# Designing an antibody against acyl carrier protein

The target is acyl carrier protein from Actinomycetes: MEAQVRTILREHSGLGNAVRAIGIHDSLWLMGMTSAASVEVMLALESTFGFEFPDSELRHATFASIFSIVRSVRDLTGSVAR

The starting antibody Fv, numbered sequentially along each chain: VH: QVQLKQSDAELVKPGASVKISCKASGYSLSPYYIHWVKQKPEQGLDWIGYIYQSNGETKYNEKFKDKVTLTADKSSSTASMHLNSLTSEDSAVYFCKRRFDLRLYWGQGTTLTVSS VL: DILMTQSHKFMSTSVGDRVSITCKASQDYDGLRAWYQQKPGRSPKVLIYSFLPDYTGVPDRFTGSGSGTDFTLTISNVQSEDLTDYFCQQASPKSITFGVGTKLELK

Here is the predicted structure of the unmutated complex.
Amino acid sequence: MEAQVRTILREHSGLGNAVRAIGIHDSLWLMGMTSAASVEVMLALESTFGFEFPDSELRHATFASIFSIVRSVRDLTGSVAR
Amino acid sequence: QVQLKQSDAELVKPGASVKISCKASGYSLSPYYIHWVKQKPEQGLDWIGYIYQSNGETKYNEKFKDKVTLTADKSSSTASMHLNSLTSEDSAVYFCKRRFDLRLYWGQGTTLTVSS
Amino acid sequence: DILMTQSHKFMSTSVGDRVSITCKASQDYDGLRAWYQQKPGRSPKVLIYSFLPDYTGVPDRFTGSGSGTDFTLTISNVQSEDLTDYFCQQASPKSITFGVGTKLELK
């Protein structure tokens, strides 16, 4: 999952190859990901993992790091997959 | 392209139950949430809850937890809201809504009138 | 629970004016912020949705702003079709709540 998330961020976050060096807890916002880019990341995550983010997860914290994205996607797809 | 079509207006007596339906058309293959919202005359909007159509997972506003049951039928692309033990406080317009891609879609609304 | 307060139930304006409708959250939160337009007898229509304002296809005269607890919908160059009701919304893990609305009227 982390590898797929890193690929999505490389392609959609505006951060490009810098994603390789970003630690899983590093702030994507402080690295320069914009609100517009986060929408592209959101759509790519939904398409790749086959789910929809609930309105309650559309928060700054959800997209703040690789770790927070992976945790949110895992929780939403693990609960849905049942 | 995406449309949500709700069932017709209902006139019911206090104490009865009612089902309001919301049929999605112009679909996607991806799972989606259907949210339900209540609007009383001259009042704002109250969020009732949602259902995730793929697995039937629900979340309710605590205010409506004992009043409302949400269901979904994947084969017909229809979500339903069941209201029990109706009183005049339940008289309102009820909307379903969903997100598809970057757009929000609302049903046309279903007017429920609870009158003795 | 996060209460959304729209301090003005009614606001008067003229066609061509710039108007700002305000909404205040009862506490700071990290979550969705939205503005809706609703015409009489119609369903709400989203104008601003915090992750989607650039992608909604809404006329450029509608802009959203604000931080912390204060949120503003600004309508530049008001048109006659804009003279209707506007609602703010929050969504957070705890709750989803709406403001009571502001009716924009002709002066």

All structures and binding outcomes here are computer predictions, not measurements.

## Light-chain CDR-L2 and other loops

Is binding preserved, improved, or reduced following light-chain Leu52→Ile?

Prediction: Preserved. Leucine grazes target Val39, while isomerizing it to isoleucine leaves no lasting contact. So little is at stake that the swap may not matter here, and the starting design remains the baseline.

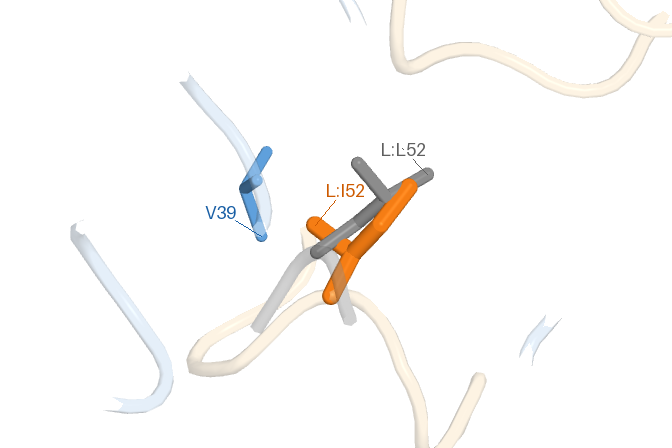
Light-chain Leu52→Ile beside target Val39, with the old side chain gray, the new one orange and the target blue. The close-ups each come from a single predicted structure, whose polar contacts are dashed; the text goes by what most predictions agree on, which may be fewer bonds.

Can I order heavy-chain Tyr32→His with light-chain Ser95→Ala without worrying about losing binding?

Prediction: Yes, binding should improve, and this becomes the baseline. Position 32 only brushes target Glu52 either way, and position 95 makes no steady contact. The benefit may be indirect, since light-chain Tyr29 gains hydrogen bonds to target Arg59 and the Ser56 backbone. Neither substitution can claim it alone.

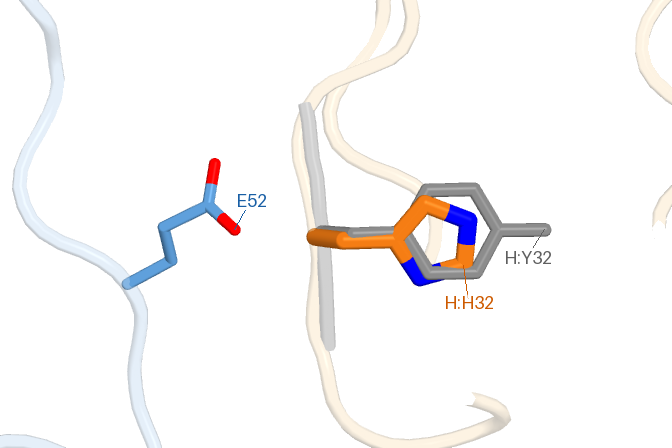
Heavy-chain Tyr32→His beside target Glu52.

Is light-chain Leu52→Ser predicted to improve on the baseline?

Prediction: No, roughly equal, so the baseline stays. Leucine now rests against target Val39. The small, polar serine hardly reaches it, suggesting that this hydrophobic contact is dispensable.

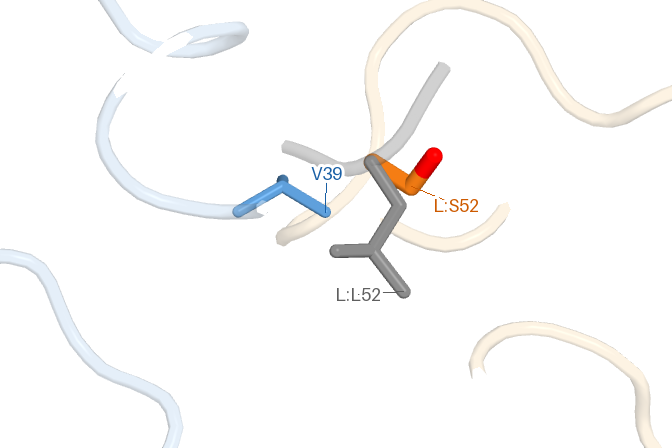
Light-chain Leu52→Ser beside target Val39.

On the current baseline, does light-chain Leu52→Ile preserve, improve, or reduce binding?

Prediction: Improved, and isoleucine is carried forward. Its contact with target Val39 is lighter than leucine's, but neighboring light-chain Phe51 gains packing against target Met42. Heavy-chain Lys97 loses its salt bridge to target Asp55. The Met42 contact also appeared when this substitution was neutral, so the contacts do not readily explain why the background matters.

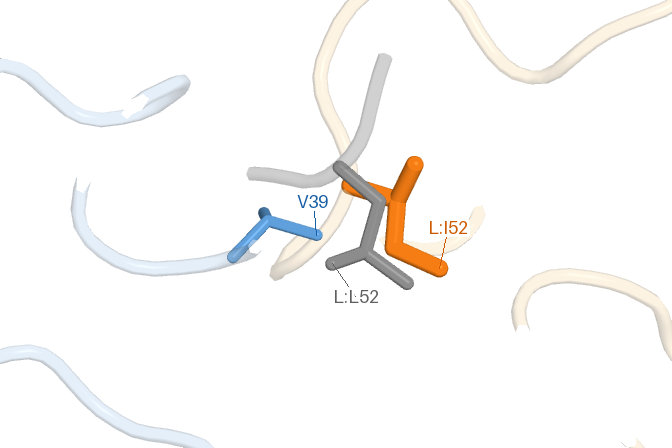
Light-chain Leu52→Ile with target Val39.

## Heavy-chain CDR-H3 and its surroundings

Can I order heavy-chain Ile34→Met and Asp101→Leu without risking binding?

Prediction: Yes, binding should improve, and both join the baseline. Asp101 only skims target Leu43, whereas leucine packs against it. Trading a charge for a hydrocarbon beside a hydrophobic residue is a plausible explanation. Position 34 has no steady target contact before or after, though it could contribute indirectly.

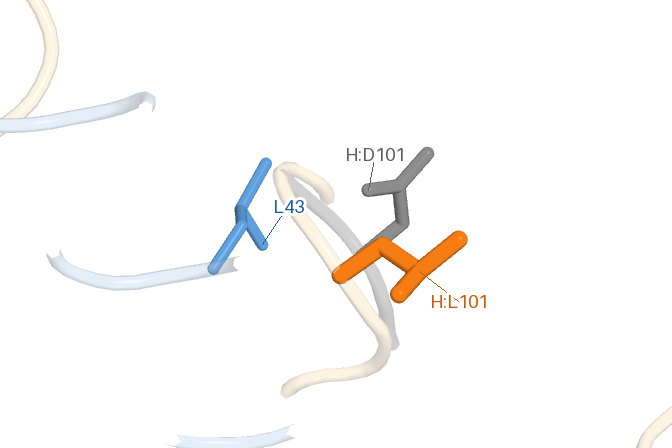
Heavy-chain Asp101→Leu beside target Leu43.

Does the candidate with heavy-chain Arg99→Lys and light-chain Phe51→Gln beat the baseline?

Prediction: No, a large step backward. Arg99 forms a salt bridge with target Glu46, hydrogen-bonds to the target's Phe53 backbone and lies against its Met42 and Glu52. Lysine keeps the charge but retains only the Glu52 packing. Phe51 sits against target Ser38, Val39, Met42, Leu58 and Phe63, a mostly hydrophobic patch that polar glutamine merely grazes. Either loss could be responsible, and neither substitution is kept.

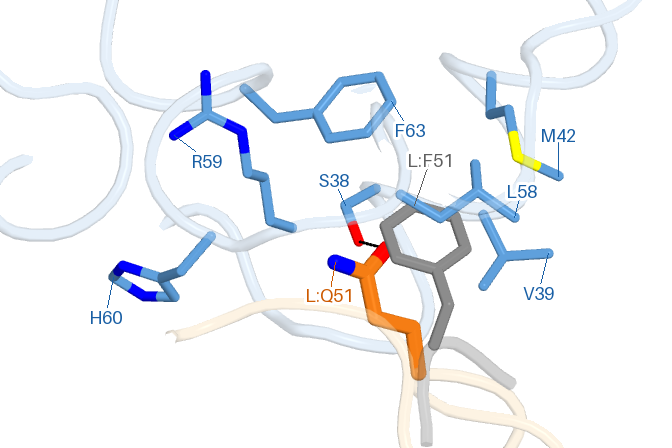
Light-chain Phe51→Gln among target Val39, Met42, Leu58 and Phe63.

Is binding preserved, improved, or reduced following heavy-chain Tyr52→Arg and Arg99→Leu?

Prediction: Sharply reduced. In the baseline, Tyr52 hydrogen-bonds to the backbone of target Glu52, and Arg99 makes polar contacts that leucine cannot. No reliable bound structure emerges for this candidate, so its new contacts are unknown. It is dropped.

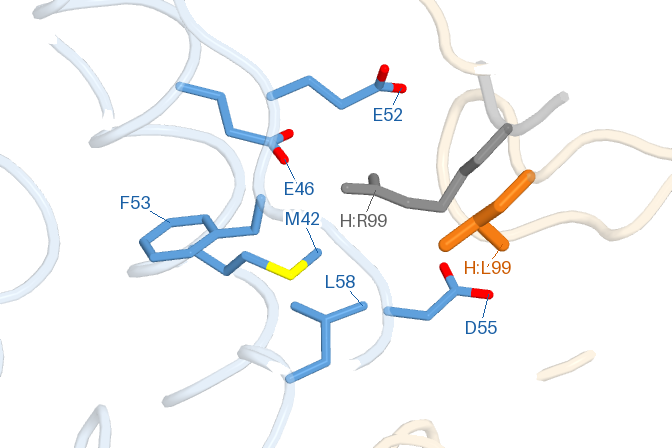
Heavy-chain Arg99→Leu with target Met42, Glu46, Glu52 and Phe53.

Could I order heavy-chain Asn55→Trp and Lys97→Gln and expect to keep binding?

Prediction: No, binding likely drops steeply. Tryptophan packs against target Val80, which asparagine only brushed, while glutamine loses lysine's faint contact with target Asp55. Elsewhere, light-chain Tyr49 loses its hydrogen bond to that aspartate, and heavy-chain Leu101 no longer packs against target Leu43. These losses may outweigh the added packing, and the baseline stands.

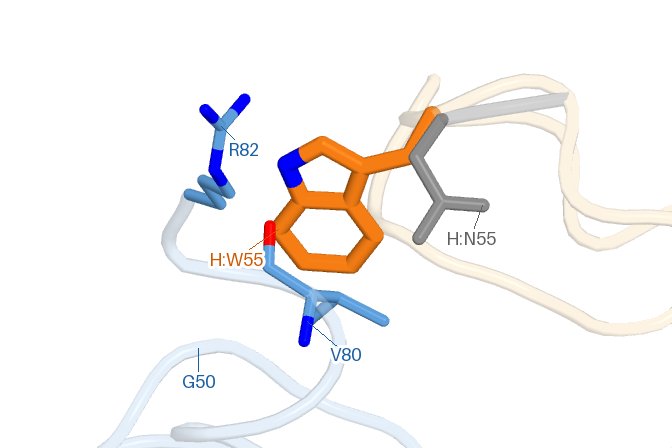
Heavy-chain Asn55→Trp near target Gly50, Val80 and Arg82.

Would light-chain Ile52→Leu with Ala95→Ser be an improvement on the baseline?

Prediction: No, a step backward, so neither reversion is kept. Leucine restores closer packing with target Val39, and position 95 still has no steady contact. Light-chain Tyr29, however, loses its hold on target Ser56 and Arg59, and light-chain Asp30 loses its salt bridge to that arginine. The cost may therefore arise in CDR-L1, away from the substituted positions.

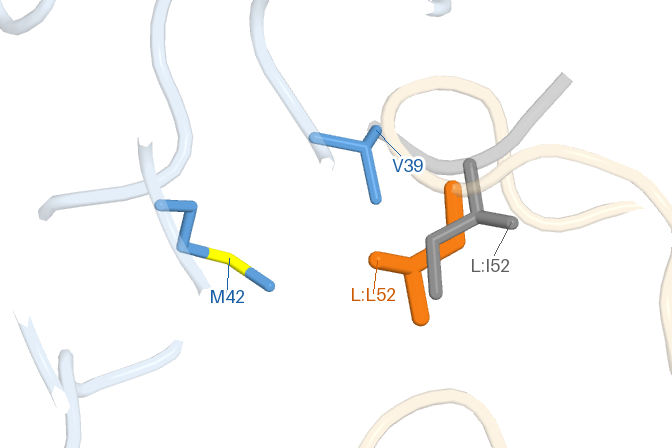
Light-chain Ile52→Leu near target Val39 and Met42.

Does heavy-chain Arg99→Phe preserve, improve, or reduce binding?

Prediction: Greatly reduced, and arginine stays. The ring only grazes target Glu52 and can replace neither the salt bridge to target Glu46 nor the hydrogen bond to the Phe53 backbone. Bulk alone seems insufficient at this acidic site.

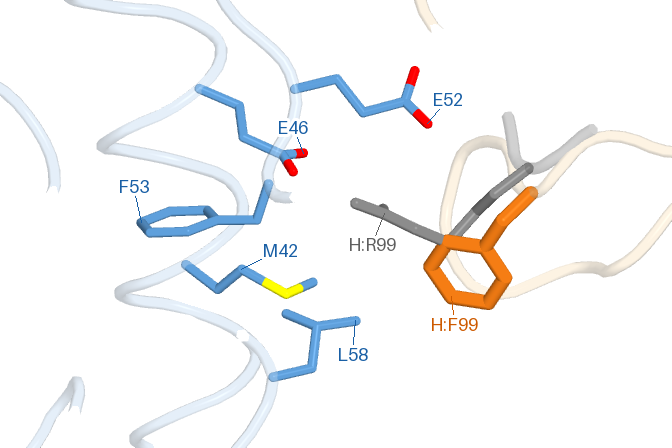
Heavy-chain Arg99→Phe among target Glu46, Glu52 and Phe53.

Can I order heavy-chain Arg99→Leu alone without losing binding?

Prediction: No, binding likely falls a long way. Leucine also gives up the polar contacts with target Glu46 and Phe53 and scarcely reaches Glu52. This substitution is damaging even with heavy-chain Tyr52 intact, and it is discarded.

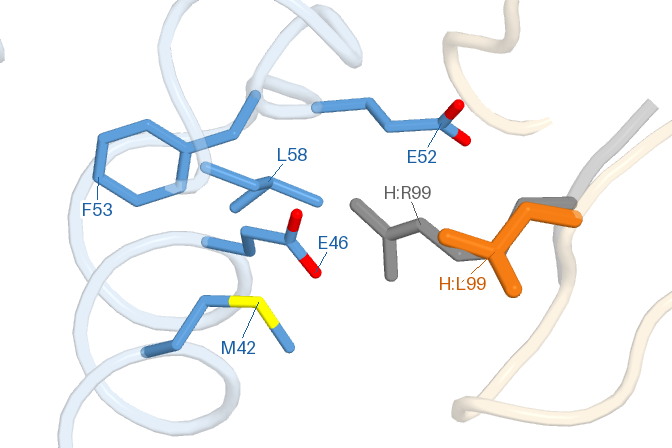
Heavy-chain Arg99→Leu among target Glu46, Glu52 and Phe53.

## The light-chain face and heavy-chain CDR-H1 and CDR-H2

Is light-chain Phe51→Met expected to outperform the baseline?

Prediction: No, a step backward. Methionine keeps packing against target Leu58 and Phe63 and adds Arg59 and His60, but gives up Ser38, Val39 and Met42. A flexible hydrophobic chain apparently covers this patch less well than the broad ring, which is retained.

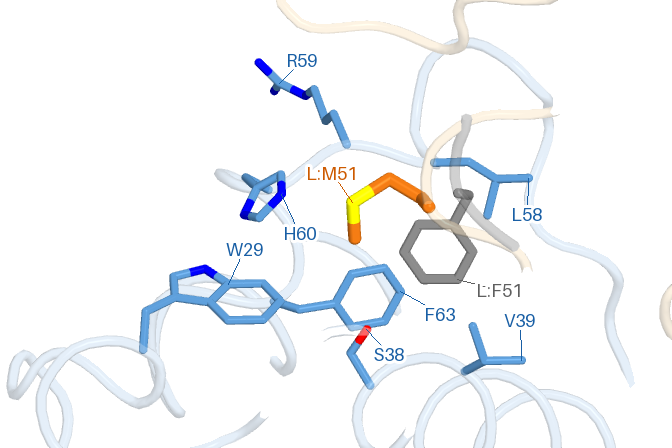
Light-chain Phe51→Met among target Val39, Leu58, Arg59, His60 and Phe63.

Is binding preserved, improved, or reduced with light-chain Ile52→Pro and Ala91→Pro?

Prediction: Heavily reduced, so both are rejected. Pro52 sits closer against target Val39, and Pro91 adds target Ser56 to alanine's Asp55 contact. Yet packing is lost elsewhere, including between light-chain Tyr49 and target Asp55. Proline restricts the backbone and removes its amide hydrogen, so either substitution might distort a loop.

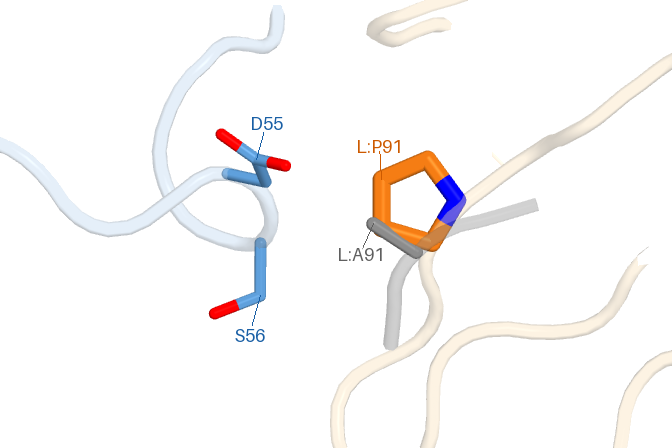
Light-chain Ala91→Pro beside target Asp55 and Ser56.

Can I order heavy-chain Tyr33→Lys with light-chain Pro93→Leu without sacrificing binding?

Prediction: No, a large drop is likely, and the baseline is unchanged. Lysine keeps tyrosine's backbone hydrogen bond and packing with target Glu52 but loses Pro54, a natural partner for an aromatic ring. Position 93 remains at the fringe, near target Ser56. Heavy-chain Arg99 also loses its hydrogen bond to target Phe53, which may add to the damage.

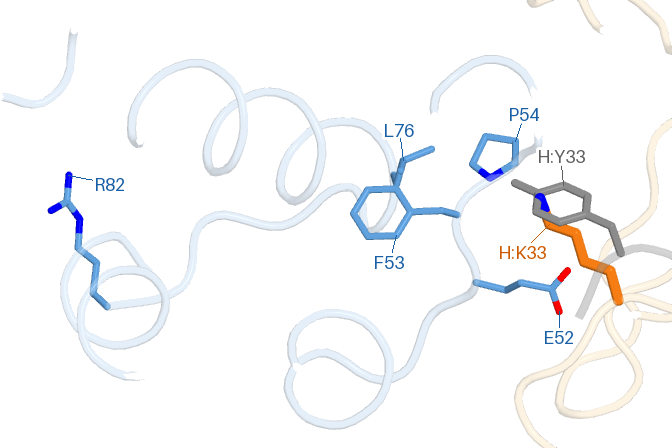
Heavy-chain Tyr33→Lys near target Glu52, Phe53 and Pro54.

Do heavy-chain Gln53→Thr and Glu57→Asp improve on the baseline?

Prediction: No, roughly equal, and neither is adopted. Position 53 has no lasting target contact in either form. The shorter Asp57 loses glutamate's packing against target Arg82, suggesting that this contact with the target's last residue adds little.

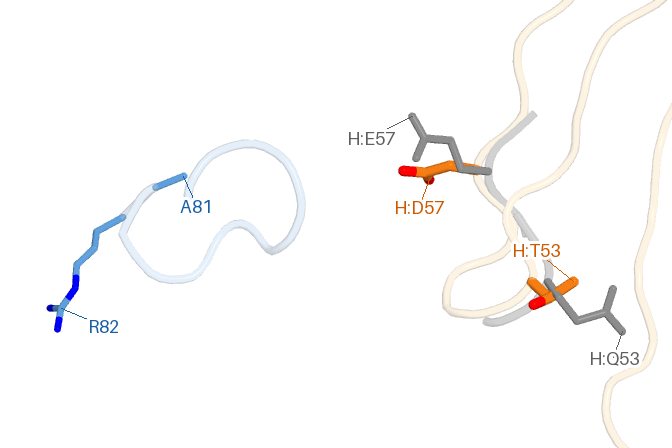
Heavy-chain Glu57→Asp and Gln53→Thr with target Ala81 and Arg82.

Does light-chain Ala91→Phe leave binding preserved, improved, or reduced?

Prediction: Severely reduced, so alanine stays. Both side chains pack against target Asp55, but with phenylalanine, light-chain Tyr29 and Asp30 lose their packing against target Arg59. The ring may crowd the site and shift nearby loops. New heavy-chain salt bridges, from Lys97 to target Asp55 and Arg98 to target Glu52, do not compensate.

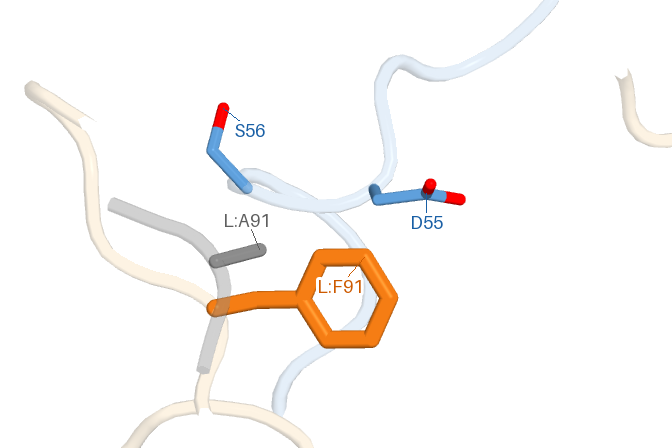
Light-chain Ala91→Phe beside target Asp55 and Ser56.

Could I order light-chain Tyr49→Ser and Phe51→Met without worrying about binding?

Prediction: No, binding likely drops, and the pair is set aside. Framework residue Tyr49 hydrogen-bonds to target Asp55 and packs against it and Leu58, while the short serine makes no steady contact. Methionine keeps only target Leu58 and Phe63 from the ring's patch. Since Phe51→Met is unfavorable alone, serine's share of the loss is unclear.

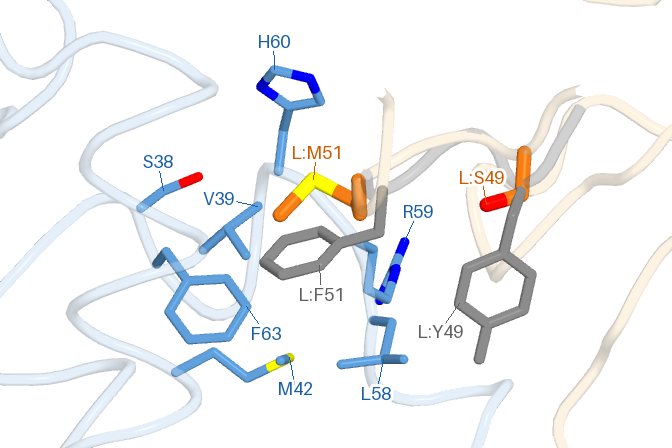
Light-chain Phe51→Met and Tyr49→Ser with target Val39, Met42, Leu58 and Phe63.

## The whole interface

The best design carries heavy-chain Tyr32→His, Ile34→Met and Asp101→Leu, plus light-chain Leu52→Ile and Ser95→Ala. It is predicted to bind far better than the start, with a confidently modelled interface.

Its sequence: VH: QVQLKQSDAELVKPGASVKISCKASGYSLSPHYMHWVKQKPEQGLDWIGYIYQSNGETKYNEKFKDKVTLTADKSSSTASMHLNSLTSEDSAVYFCKRRFLLRLYWGQGTTLTVSS VL: DILMTQSHKFMSTSVGDRVSITCKASQDYDGLRAWYQQKPGRSPKVLIYSFIPDYTGVPDRFTGSGSGTDFTLTISNVQSEDLTDYFCQQASPKAITFGVGTKLELK

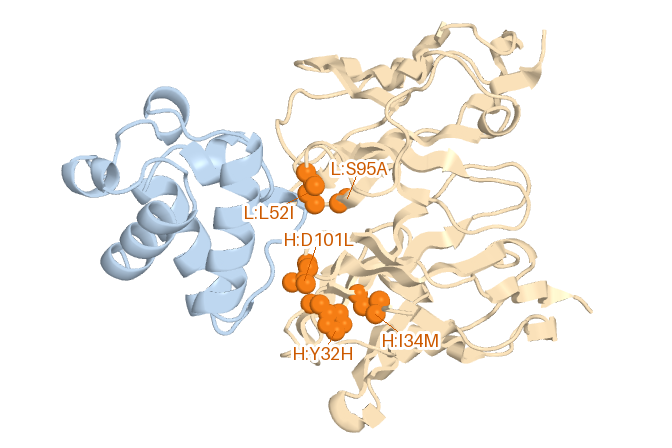
The final complex, with the target pale blue, the antibody pale orange and side chains that differ from the start as orange spheres.

The predictions favor arginine at heavy-chain 99, where it reaches both target Glu46 and the Phe53 backbone. Across the target's hydrophobic Val39, Met42, Leu43, Leu58 and Phe63, they favor an aromatic ring at light-chain 51, accompanied by leucines at heavy-chain 101 and 102. Beside target Asp55, they prefer a small alanine at light-chain 91.

The favored design also keeps tyrosines at heavy-chain 33 and 52 and light-chain 49 along the target's Glu52 to Leu58 stretch, although these were only changed alongside other residues. Light-chain Tyr29 and Asp30 hold target Arg59, and isoleucine at light-chain 52 helps in a way that depends on background.

The predictions argue against hydrophobic replacements for heavy-chain Arg99, a flexible chain in place of light-chain Phe51, bulk at light-chain 91, and paired prolines at light-chain 52 and 91, even where such substitutions bring new contacts.